# Mutating a nanobody against a DUF2262 domain-containing protein

The starting design is a 119-residue nanobody (VHH) modelled on a DUF2262 domain-containing protein from Pseudonocardiaceae. Both the structures and the effect of each sequence change are inferred by computation, not measured.

Target: MTITIPGFGELPPVDHTPDGVACWNTTAAGTSVSVLVEDPATTDDLDLPFIGSVLEDRERLLITAQLAVADHLREHPDYEAGAVADPEFTFHPGRDWLVRFAECRVPGFTELGIVVVFNGADVVGVDDLADVDLADD

Starting design: QVQLVESGGGLVQAGGSLRLSCAASGIFVSFSVMGWYRQAPGKERELVAGISPSGDSTYYADSVKGRFTISRDNAKNTVYLQMNSLKPEDTAVYYCAAFYFGRPVKKYWGQGTQVTVSS

Folding the sequences together gives this model.
Amino acid sequence: MTITIPGFGELPPVDHTPDGVACWNTTAAGTSVSVLVEDPATTDDLDLPFIGSVLEDRERLLITAQLAVADHLREHPDYEAGAVADPEFTFHPGRDWLVRFAECRVPGFTELGIVVVFNGADVVGVDDLADVDLADD
Amino acid sequence: QVQLVESGGGLVQAGGSLRLSCAASGIFVSFSVMGWYRQAPGKERELVAGISPSGDSTYYADSVKGRFTISRDNAKNTVYLQMNSLKPEDTAVYYCAAFYFGRPVKKYWGQGTQVTVSS
Repeated sequence: MTITIPGFGELPPVDHTPDGVACWNTTAAGTSVSVLVEDPATTDDLDLPFIGSVLEDRERLLITAQLAVADHLREHPDYEAGAVADPEFTFHPGRDWLVRFAECRVPGFTELGIVVVFNGADVVGVDDLADVDLADD
Repeated sequence: QVQLVESGGGLVQAGGSLRLSCAASGIFVSFSVMGWYRQAPGKERELVAGISPSGDSTYYADSVKGRFTISRDNAKNTVYLQMNSLKPEDTAVYYCAAFYFGRPVKKYWGQGTQVTVSS
């Protein structure tokens, strides 16, 4: 069943998801947007108006994300504003979401891109996906 | 529970080919950055190839560019590494990794599959 994000549009369901996972995605105007519900019990916490508000304000929120990347990479002398590109948005139930910049032009650091994790409008984490030292404990 | 199960490794002569598979359960590969890593004896684990959640962007280490191809099959929730023109230097344990965009964002490893390339 397709979902509708206010002010953005419809996202078709992704077929053949693993047990208990529901996913909707689209690429519109060069923007990749995905919605992931890992636990069916949390489906009622999916906040489509919130998702719409993030996407409507995405230019400002991407600046926030870029500043978080700059802080994460502050030791690296080659980082400049605009060094990250190709944002991909992923939304969860509630107010949790993330943006992955698929391109990061900082040599030797971000071959798989860099992720900025949000709750609401607040950055709660930055992860370099190629970093083998990333711990989840 | 998340599992990544690699298969397709083995012994092959230099110049040969192998296709590795990574079957995922408990996560959705289209919501992950998927990667193949390798670790040769006495060396640190290194990233070999990666594929974006959309499938639109890929990464390859310089040492494998033009020889290895990463791909995926969403219906099977499986990621592949096609390895052509294999060299003895490619001998390693190959690991599938998933950087899953769940709550929280997590990295998962498979148990590895041995690739041995004889000269």

Numbering is sequential along each chain and follows no antibody scheme. The nanobody sits across several target strands and their neighbouring loops. Its CDR1 lays Phe28 against the target's 17–23 stretch and Phe31 against target Cys23, Ser34, Leu36 and Thr90. CDR2 and the framework reach target His16, Glu111, Leu112 and Val132. CDR3 covers a hydrophobic patch of target Leu98, Val115 and Leu129, and makes polar contacts with target Glu38, His92, Asp96 and Asp131.

Each mutant is built on and compared with the incumbent, the best design so far.

## G50Y/F99Y/Y100V/F101L

Binder Gly50 grazes target Leu112, Phe99 rests on target Leu129, and Tyr100 lies on target Leu36 and hydrogen-bonds to Glu38. Binder Phe101 packs against target Leu98, Arg100, Val115 and Leu129. Provided these four mutations are present, the binder's predicted hold loosens, so the starting design stays.

The pose shifts. The new Tyr50 hydrogen-bonds to target Arg100 and Tyr99 gains packing, but Val100 hardly reaches target Glu38 and Leu101 keeps only a backbone hydrogen bond to target His92. Shrinking two neighbouring aromatics may cost more than the tyrosines add.

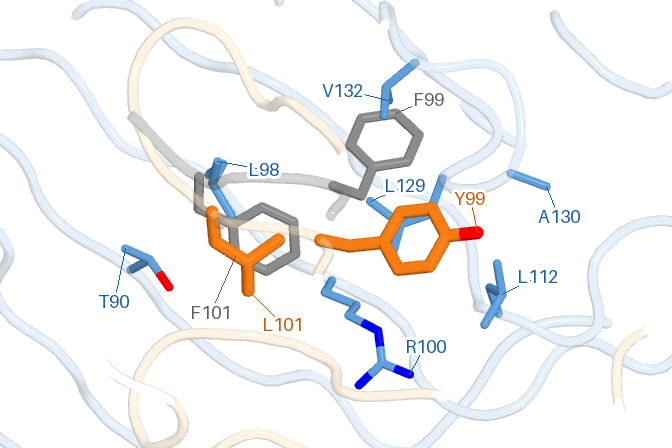
F101L and F99Y near target Leu98, Arg100 and Leu129, with old side chains gray, new ones orange and target residues blue. Here and below, any dashes link polar atoms that lie close in one sampled model; only those that persist from model to model count as bonds in the text.

## F99N

Binder Phe99 packs against target Leu129 alone. The F99N mutant shows better predicted binding and becomes the incumbent.

Asn99 still touches that leucine and also hydrogen-bonds to its backbone. The amide probably helps by satisfying a main-chain polar group, which a phenyl ring cannot do.

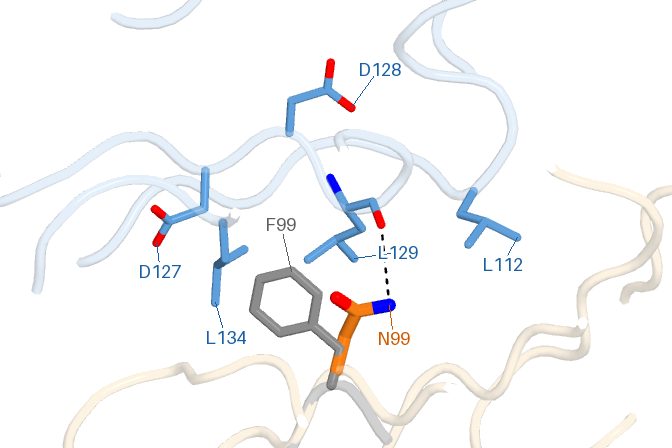
F99N beside target Leu112, Asp128 and Leu129.

## Y100K/F101D

Binder Tyr100 hydrogen-bonds to target Glu38, and Phe101 fills the hydrophobic patch. Following Y100K/F101D, the target is predicted to be bound far worse than by the incumbent, and the pair is dropped.

Lys100 forms a salt bridge with target Glu38, but Asp101 retains only target Leu98 and the pose moves. A carboxylate among nonpolar side chains, on an already acidic target, is a plausible cause, although the lysine may contribute.

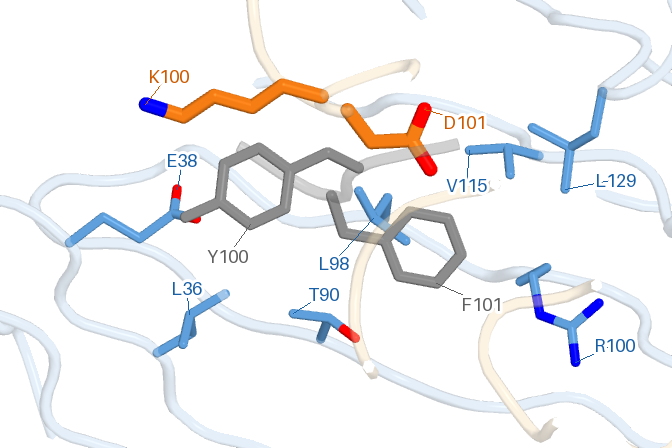
Y100K and F101D with target Glu38, Leu98, Val115 and Leu129.

## F28P/K106R

Binder Phe28 covers target Thr17, Pro18, Val21 and Cys23, while Lys106 has no lasting contact. Predicted affinity improves with F28P/K106R, and both mutations join Asn99 in the incumbent.

Pro28 touches only target Pro18, binder Phe31 trades target Thr90 for Val14, and Arg106 forms a salt bridge with target Glu38. The new charge pair could help, as could a stiffer CDR1; this mutant cannot separate them.

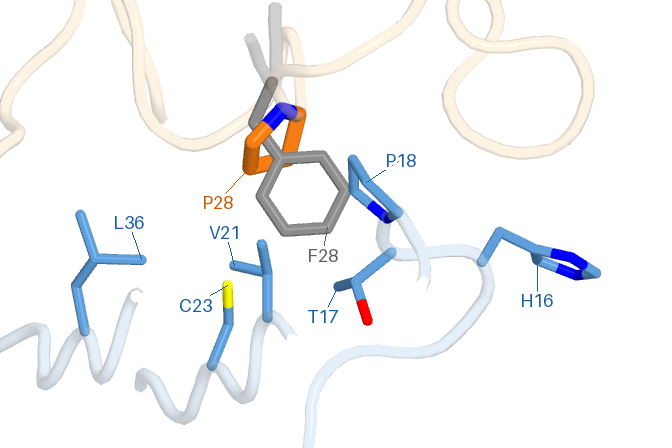
F28P next to target Thr17, Pro18, Val21 and Cys23.

## G50W/S57Y/F101V/R103H

Binder Gly50 and Ser57 brush target Leu112 and Arg100 respectively, and Phe101 occupies the hydrophobic patch. Binder Arg103 lies on target His92 and forms a salt bridge with Asp96. What these mutations produce is much weaker predicted binding, and none is kept.

In the shifted pose, Trp50, Tyr57 and His103 find no stable partner and Val101 only grazes target Leu36. CDR3 appears to lose its footing, with the added aromatics supplying nothing in return.

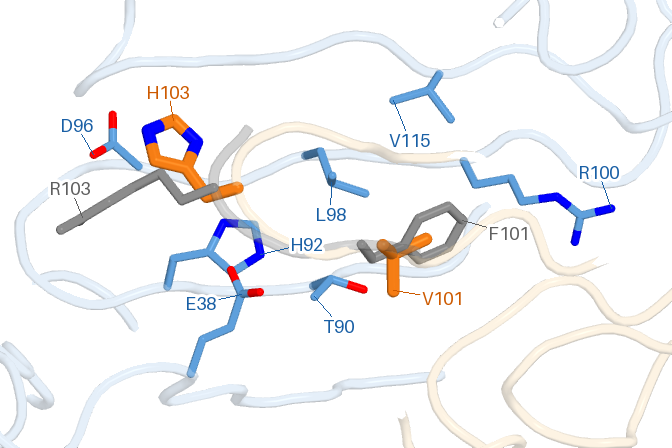
F101V and R103H with target His92, Asp96, Leu98 and Val115.

## M34L/S57R/F101L/V105I

Binder Met34 makes no consistent contact, Ser57 skims target Arg100, Phe101 sits in the hydrophobic patch, and Val105 lightly touches the same area. With these four mutations present, the predicted hold tightens, and all enter the incumbent.

Arg57 forms salt bridges with target Asp86 and Glu103, while Leu34 just reaches target Leu112. Leu101 again keeps only its backbone bond to target His92, but now Ile105 packs on target Leu98 and Val115. Charge pairing and this handover of the patch may explain why F101L is accommodated here, though no mutation is isolated.

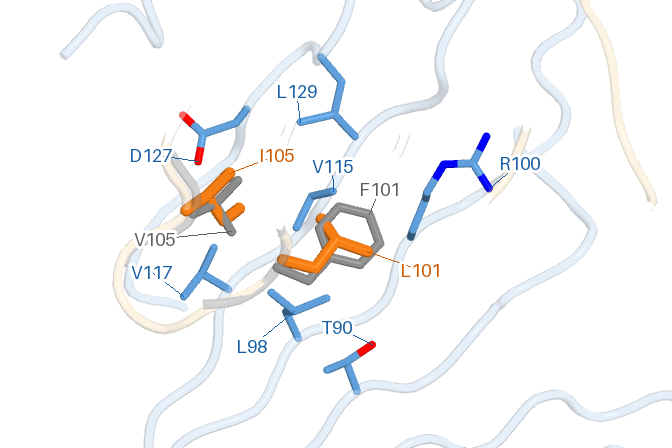
F101L and V105I with target Leu98, Val115, Val117 and Leu129.

## P104R/K107R

Binder Pro104 has no regular partner. Binder Lys107 hydrogen-bonds to the backbone of target Leu129 and Asp131 and packs on Ala135. The P104R/K107R mutant shows poorer predicted binding and is set aside.

Arg104 finds no partner either, and Arg107 keeps both hydrogen bonds. Elsewhere, binder Arg106 loses its salt bridge to target Glu38, and binder Arg103 lets go of target Val117 and Phe118. The cost may therefore come from rearranging CDR3.

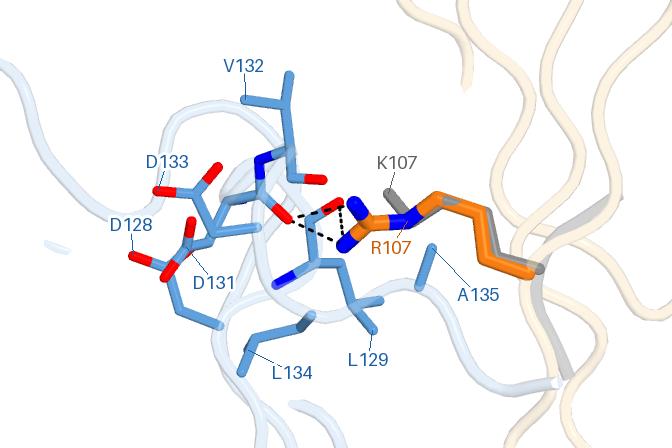
K107R beside target Leu129, Asp131 and Ala135.

## L34Y/Y100K/G102N/R103Y

Binder Leu34 grazes target Leu112, Tyr100 packs on target Leu36 and Glu38, and Gly102 lies loosely near target Glu38 and His92. Binder Arg103 pairs with target Asp96. Following these mutations, the target is predicted to be bound worse than by the incumbent, which stays.

Tyr34 adds nothing. Lys100 and Asn102 both engage target Glu38, while binder Arg106 leaves it for target Asp137. Tyr103 packs on target Val117 and Val124 but gives up the Asp96 salt bridge, a loss the new contacts may not repay.

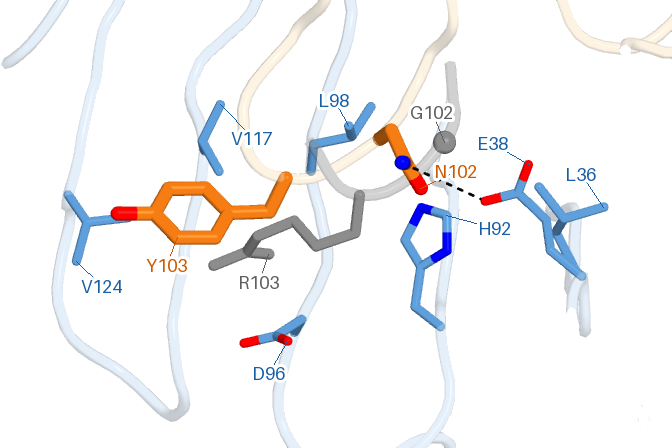
R103Y and G102N with target Glu38, His92, Asp96 and Val117.

## G55T/K107R

Binder Gly55 has no persistent contact, and Lys107 holds the backbone of target Leu129 and Asp131. Predicted affinity for G55T/K107R is about unaltered, so the incumbent stands.

Thr55 only brushes target Thr27, Ser32 and Glu88. Arg107 preserves the backbone bonds, suggesting that either basic side chain can serve as the donor.

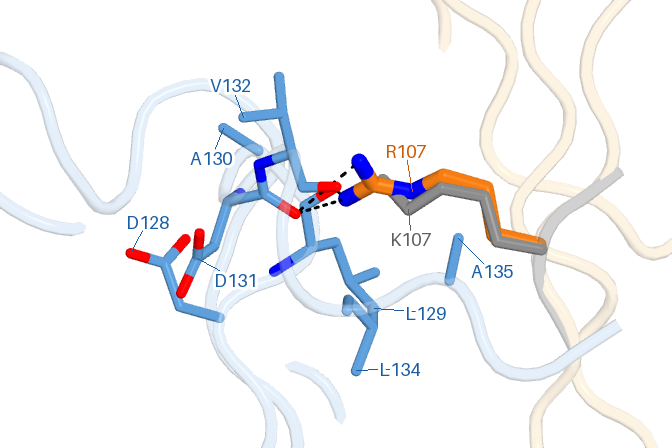
K107R with target Leu129, Asp131 and Leu134.

## P28V/F31W

Binder Pro28 rests on target Pro18, and Phe31 on target Val14, Cys23, Ser34 and Leu36. What P28V/F31W produces is far weaker predicted binding, and it is discarded.

Val28 adds target Thr17 and Trp31 adds target Trp24 and Asn25, while binder Ala75 leaves target His16. These contacts do not explain so large a drop. The bulkier indole or the loss of proline's rigidity might disturb CDR1.

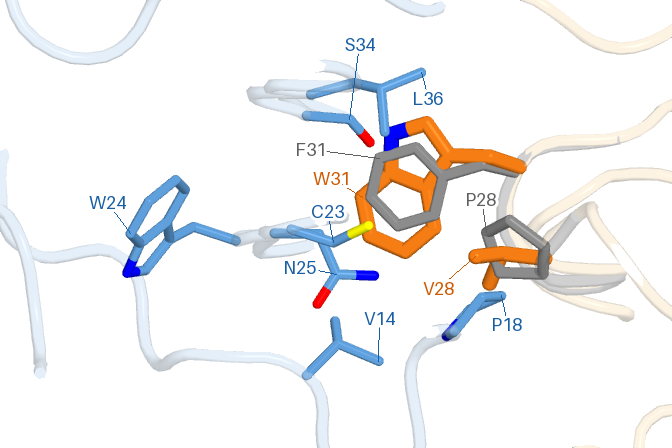
P28V and F31W with target Val14, Pro18, Cys23 and Trp24.

## Y59K/Y100R/G102N/R103H

Binder Tyr59 packs on target Glu111 and Tyr100 on target Leu36 and Glu38. Binder Gly102 touches the target only lightly, and Arg103 pairs with target Asp96. Provided these mutations are present, the predicted hold loosens greatly, and the incumbent is retained.

Lys59 forms a salt bridge with target Glu103, and the binder's new Arg100 forms one with target Glu38, which binder Arg106 releases. Asn102 makes little contact, and His103 touches target Asp96 without a salt bridge. Two established charge pairs and the tyrosine packing seem to be worth more than their replacements.

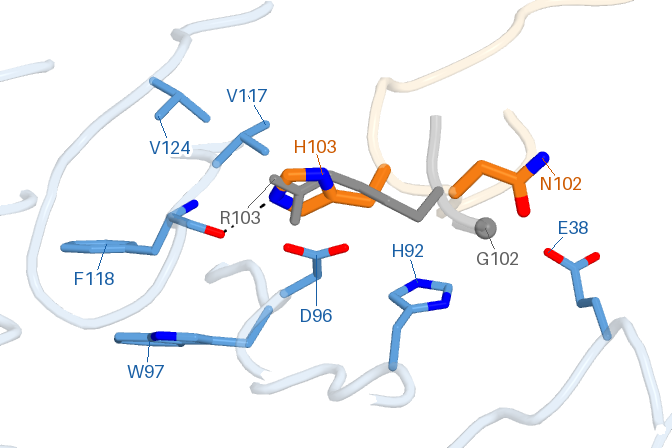
R103H and G102N with target Glu38, His92, Asp96 and Phe118.

## S30T/G55T

Binder Ser30 skims target Val14, and Gly55 has no fixed partner. The S30T/G55T mutant shows essentially unchanged predicted binding and is not adopted.

Thr30 packs on target Val14, and Thr55 grazes target Thr27 and Glu88. These small additions are probably too peripheral to matter.

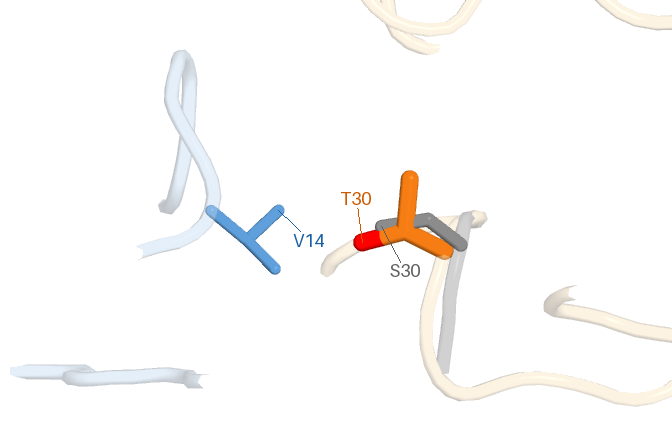
S30T beside target Val14.

## R103K

Binder Arg103 pairs with target Asp96, packs on His92 and Val117, and hydrogen-bonds to the backbone of target Phe118. Following R103K, the target is predicted to be bound about as well as by the incumbent, which keeps its arginine.

Lys103 retains the salt bridge, the His92 packing and a main-chain bond to target Glu38, but drops Val117 and Phe118. This suggests that a long cationic side chain matters more than those last two contacts.

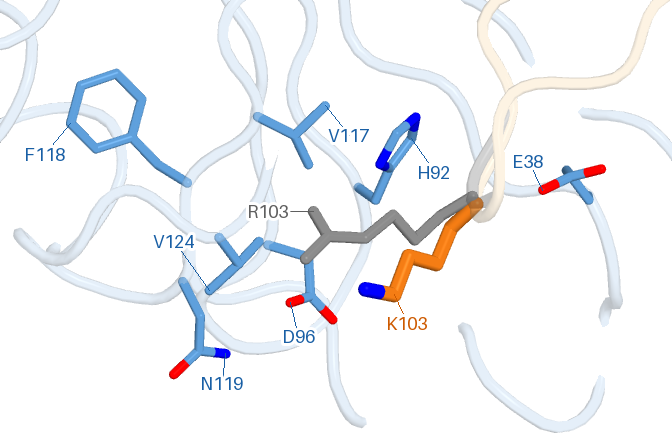
R103K with target His92, Asp96, Val117 and Phe118.

## P104R

Binder Pro104 makes no lasting contact with the target. Predicted affinity for P104R is roughly unaltered, and the proline stays.

Arg104 also lacks a partner, so its charge presumably goes unused. P104R is tolerated alone and K107R alongside G55T, so their poorer result together seems to arise from the combination.

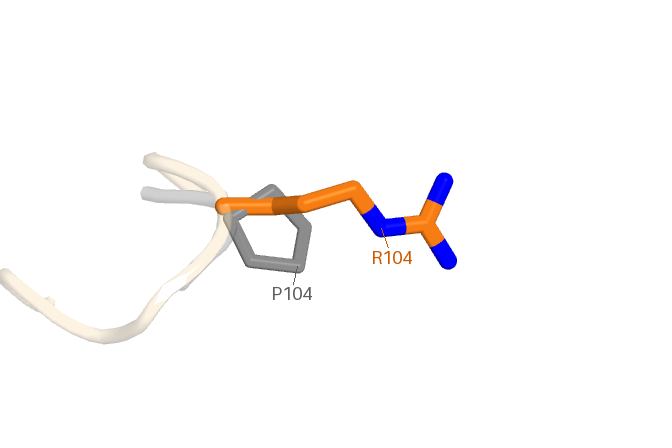
P104R, with no target residue close enough to draw.

## P28L/Y100P/R103F/K107R

Binder Pro28 touches target Pro18, Tyr100 covers target Leu36 and Glu38, Arg103 pairs with target Asp96, and Lys107 holds the backbone of target Leu129 and Asp131. What these mutations produce is much weaker predicted binding, and they are not carried forward.

Leu28 spreads over more of the target, but Pro100 loses contact and Phe103 cannot form a salt bridge. Arg107 slides along to target Val132 and beyond. Removing two polar side chains and imposing a proline plausibly unseats CDR3, though the CDR1 change may also count.

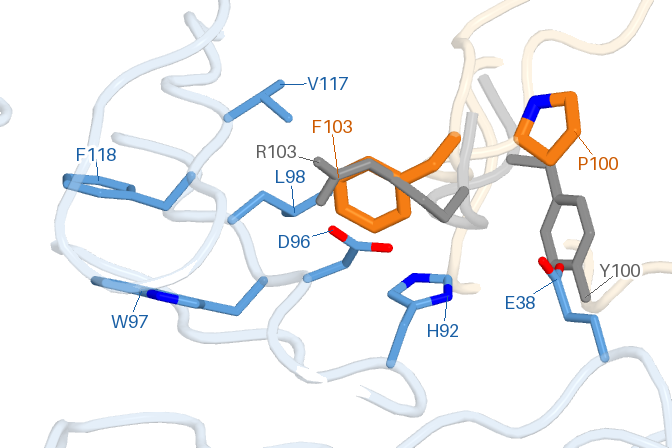
R103F and Y100P with target Glu38, His92, Asp96 and Val117.

## G55T

Binder Gly55 has no consistent target contact. With G55T alone, the predicted hold stays about the same, and the incumbent is unchanged.

Thr55 brushes target Thr27 and Glu88. As in both earlier G55T mutants, binder Ser52 gains a hydrogen bond to target Arg100 and binder Tyr100 one to target Glu38. Evidently, extra modelled hydrogen bonds need not bring a benefit.

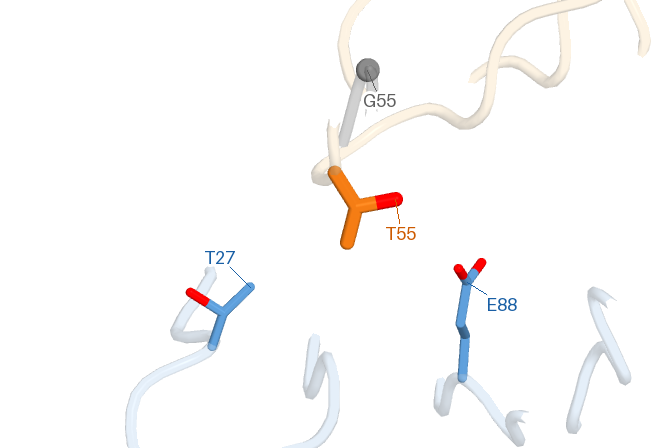
G55T near target Thr27 and Glu88.

## P28F

Binder Pro28 packs only on target Pro18, and P28F restores the starting residue. The mutant shows poorer predicted binding, so the proline remains.

Phe28 covers target Thr17, Pro18, Cys23 and Leu36, but binder Phe31 loses target Val14, Val33 loses target Arg100, and Tyr37 loses its bond to the backbone of target Ala130. This single reversal supports a contribution from Pro28 itself, perhaps through shaping CDR1 so that its neighbours seat well.

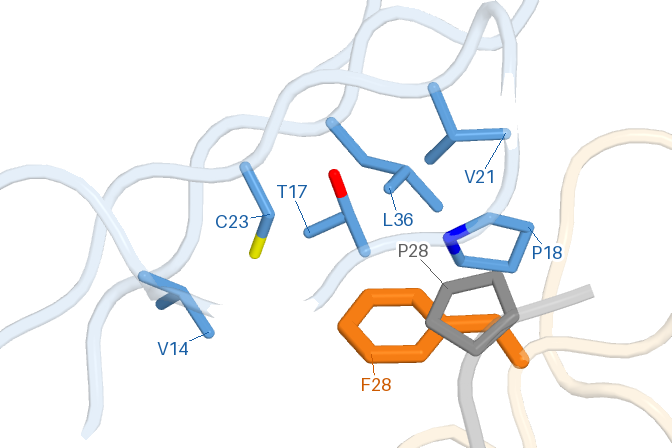
P28F with target Val14, Thr17, Pro18, Cys23 and Leu36.

## The resulting design

The best design is the incumbent carrying F28P/M34L/S57R/F99N/F101L/V105I/K106R. It is predicted to bind far better than the start, with a confidently modelled interface.

Final sequence: QVQLVESGGGLVQAGGSLRLSCAASGIPVSFSVLGWYRQAPGKERELVAGISPSGDRTYYADSVKGRFTISRDNAKNTVYLQMNSLKPEDTAVYYCAANYLGRPIRKYWGQGTQVTVSS

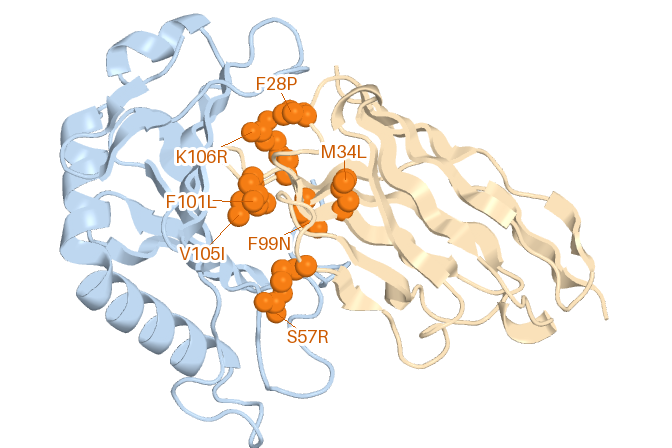
The whole final complex, with the target pale blue, the binder pale orange and side chains that differ from the start as orange spheres.

## What the target wants

The predictions favor a binder that combines well-placed positive charges with moderate hydrophobic packing. CDR3 carries much of the interface. Binder position 99 prefers asparagine to phenylalanine against the backbone of target Leu129. Position 103 suits arginine or lysine facing target Asp96, and either residue at 107 can hydrogen-bond to the backbone of target Leu129 and Asp131.

The best design also pairs binder Arg57 with target Asp86 and Glu103, pairs binder Arg106 with target Glu38, and places binder Ile105 on target Leu98 and Val115, with leucine at binder position 101. These arrived in groups, so their individual worth is uncertain. In CDR1, the predictions favor Pro28 against target Pro18, with Phe31 retained beside it.

Replacements for binder Tyr100, aspartate or valine at 101, histidine or other aromatics at 103, bulky rings at 50 and tryptophan at 31 are best avoided, although each appears only in multiple mutants with poorer predicted binding. Threonine at 30 or 55, or arginine at 104, offers no predicted gain. On this target, preserving the loop arrangement and its charge pairs appears to count for more than adding contacts.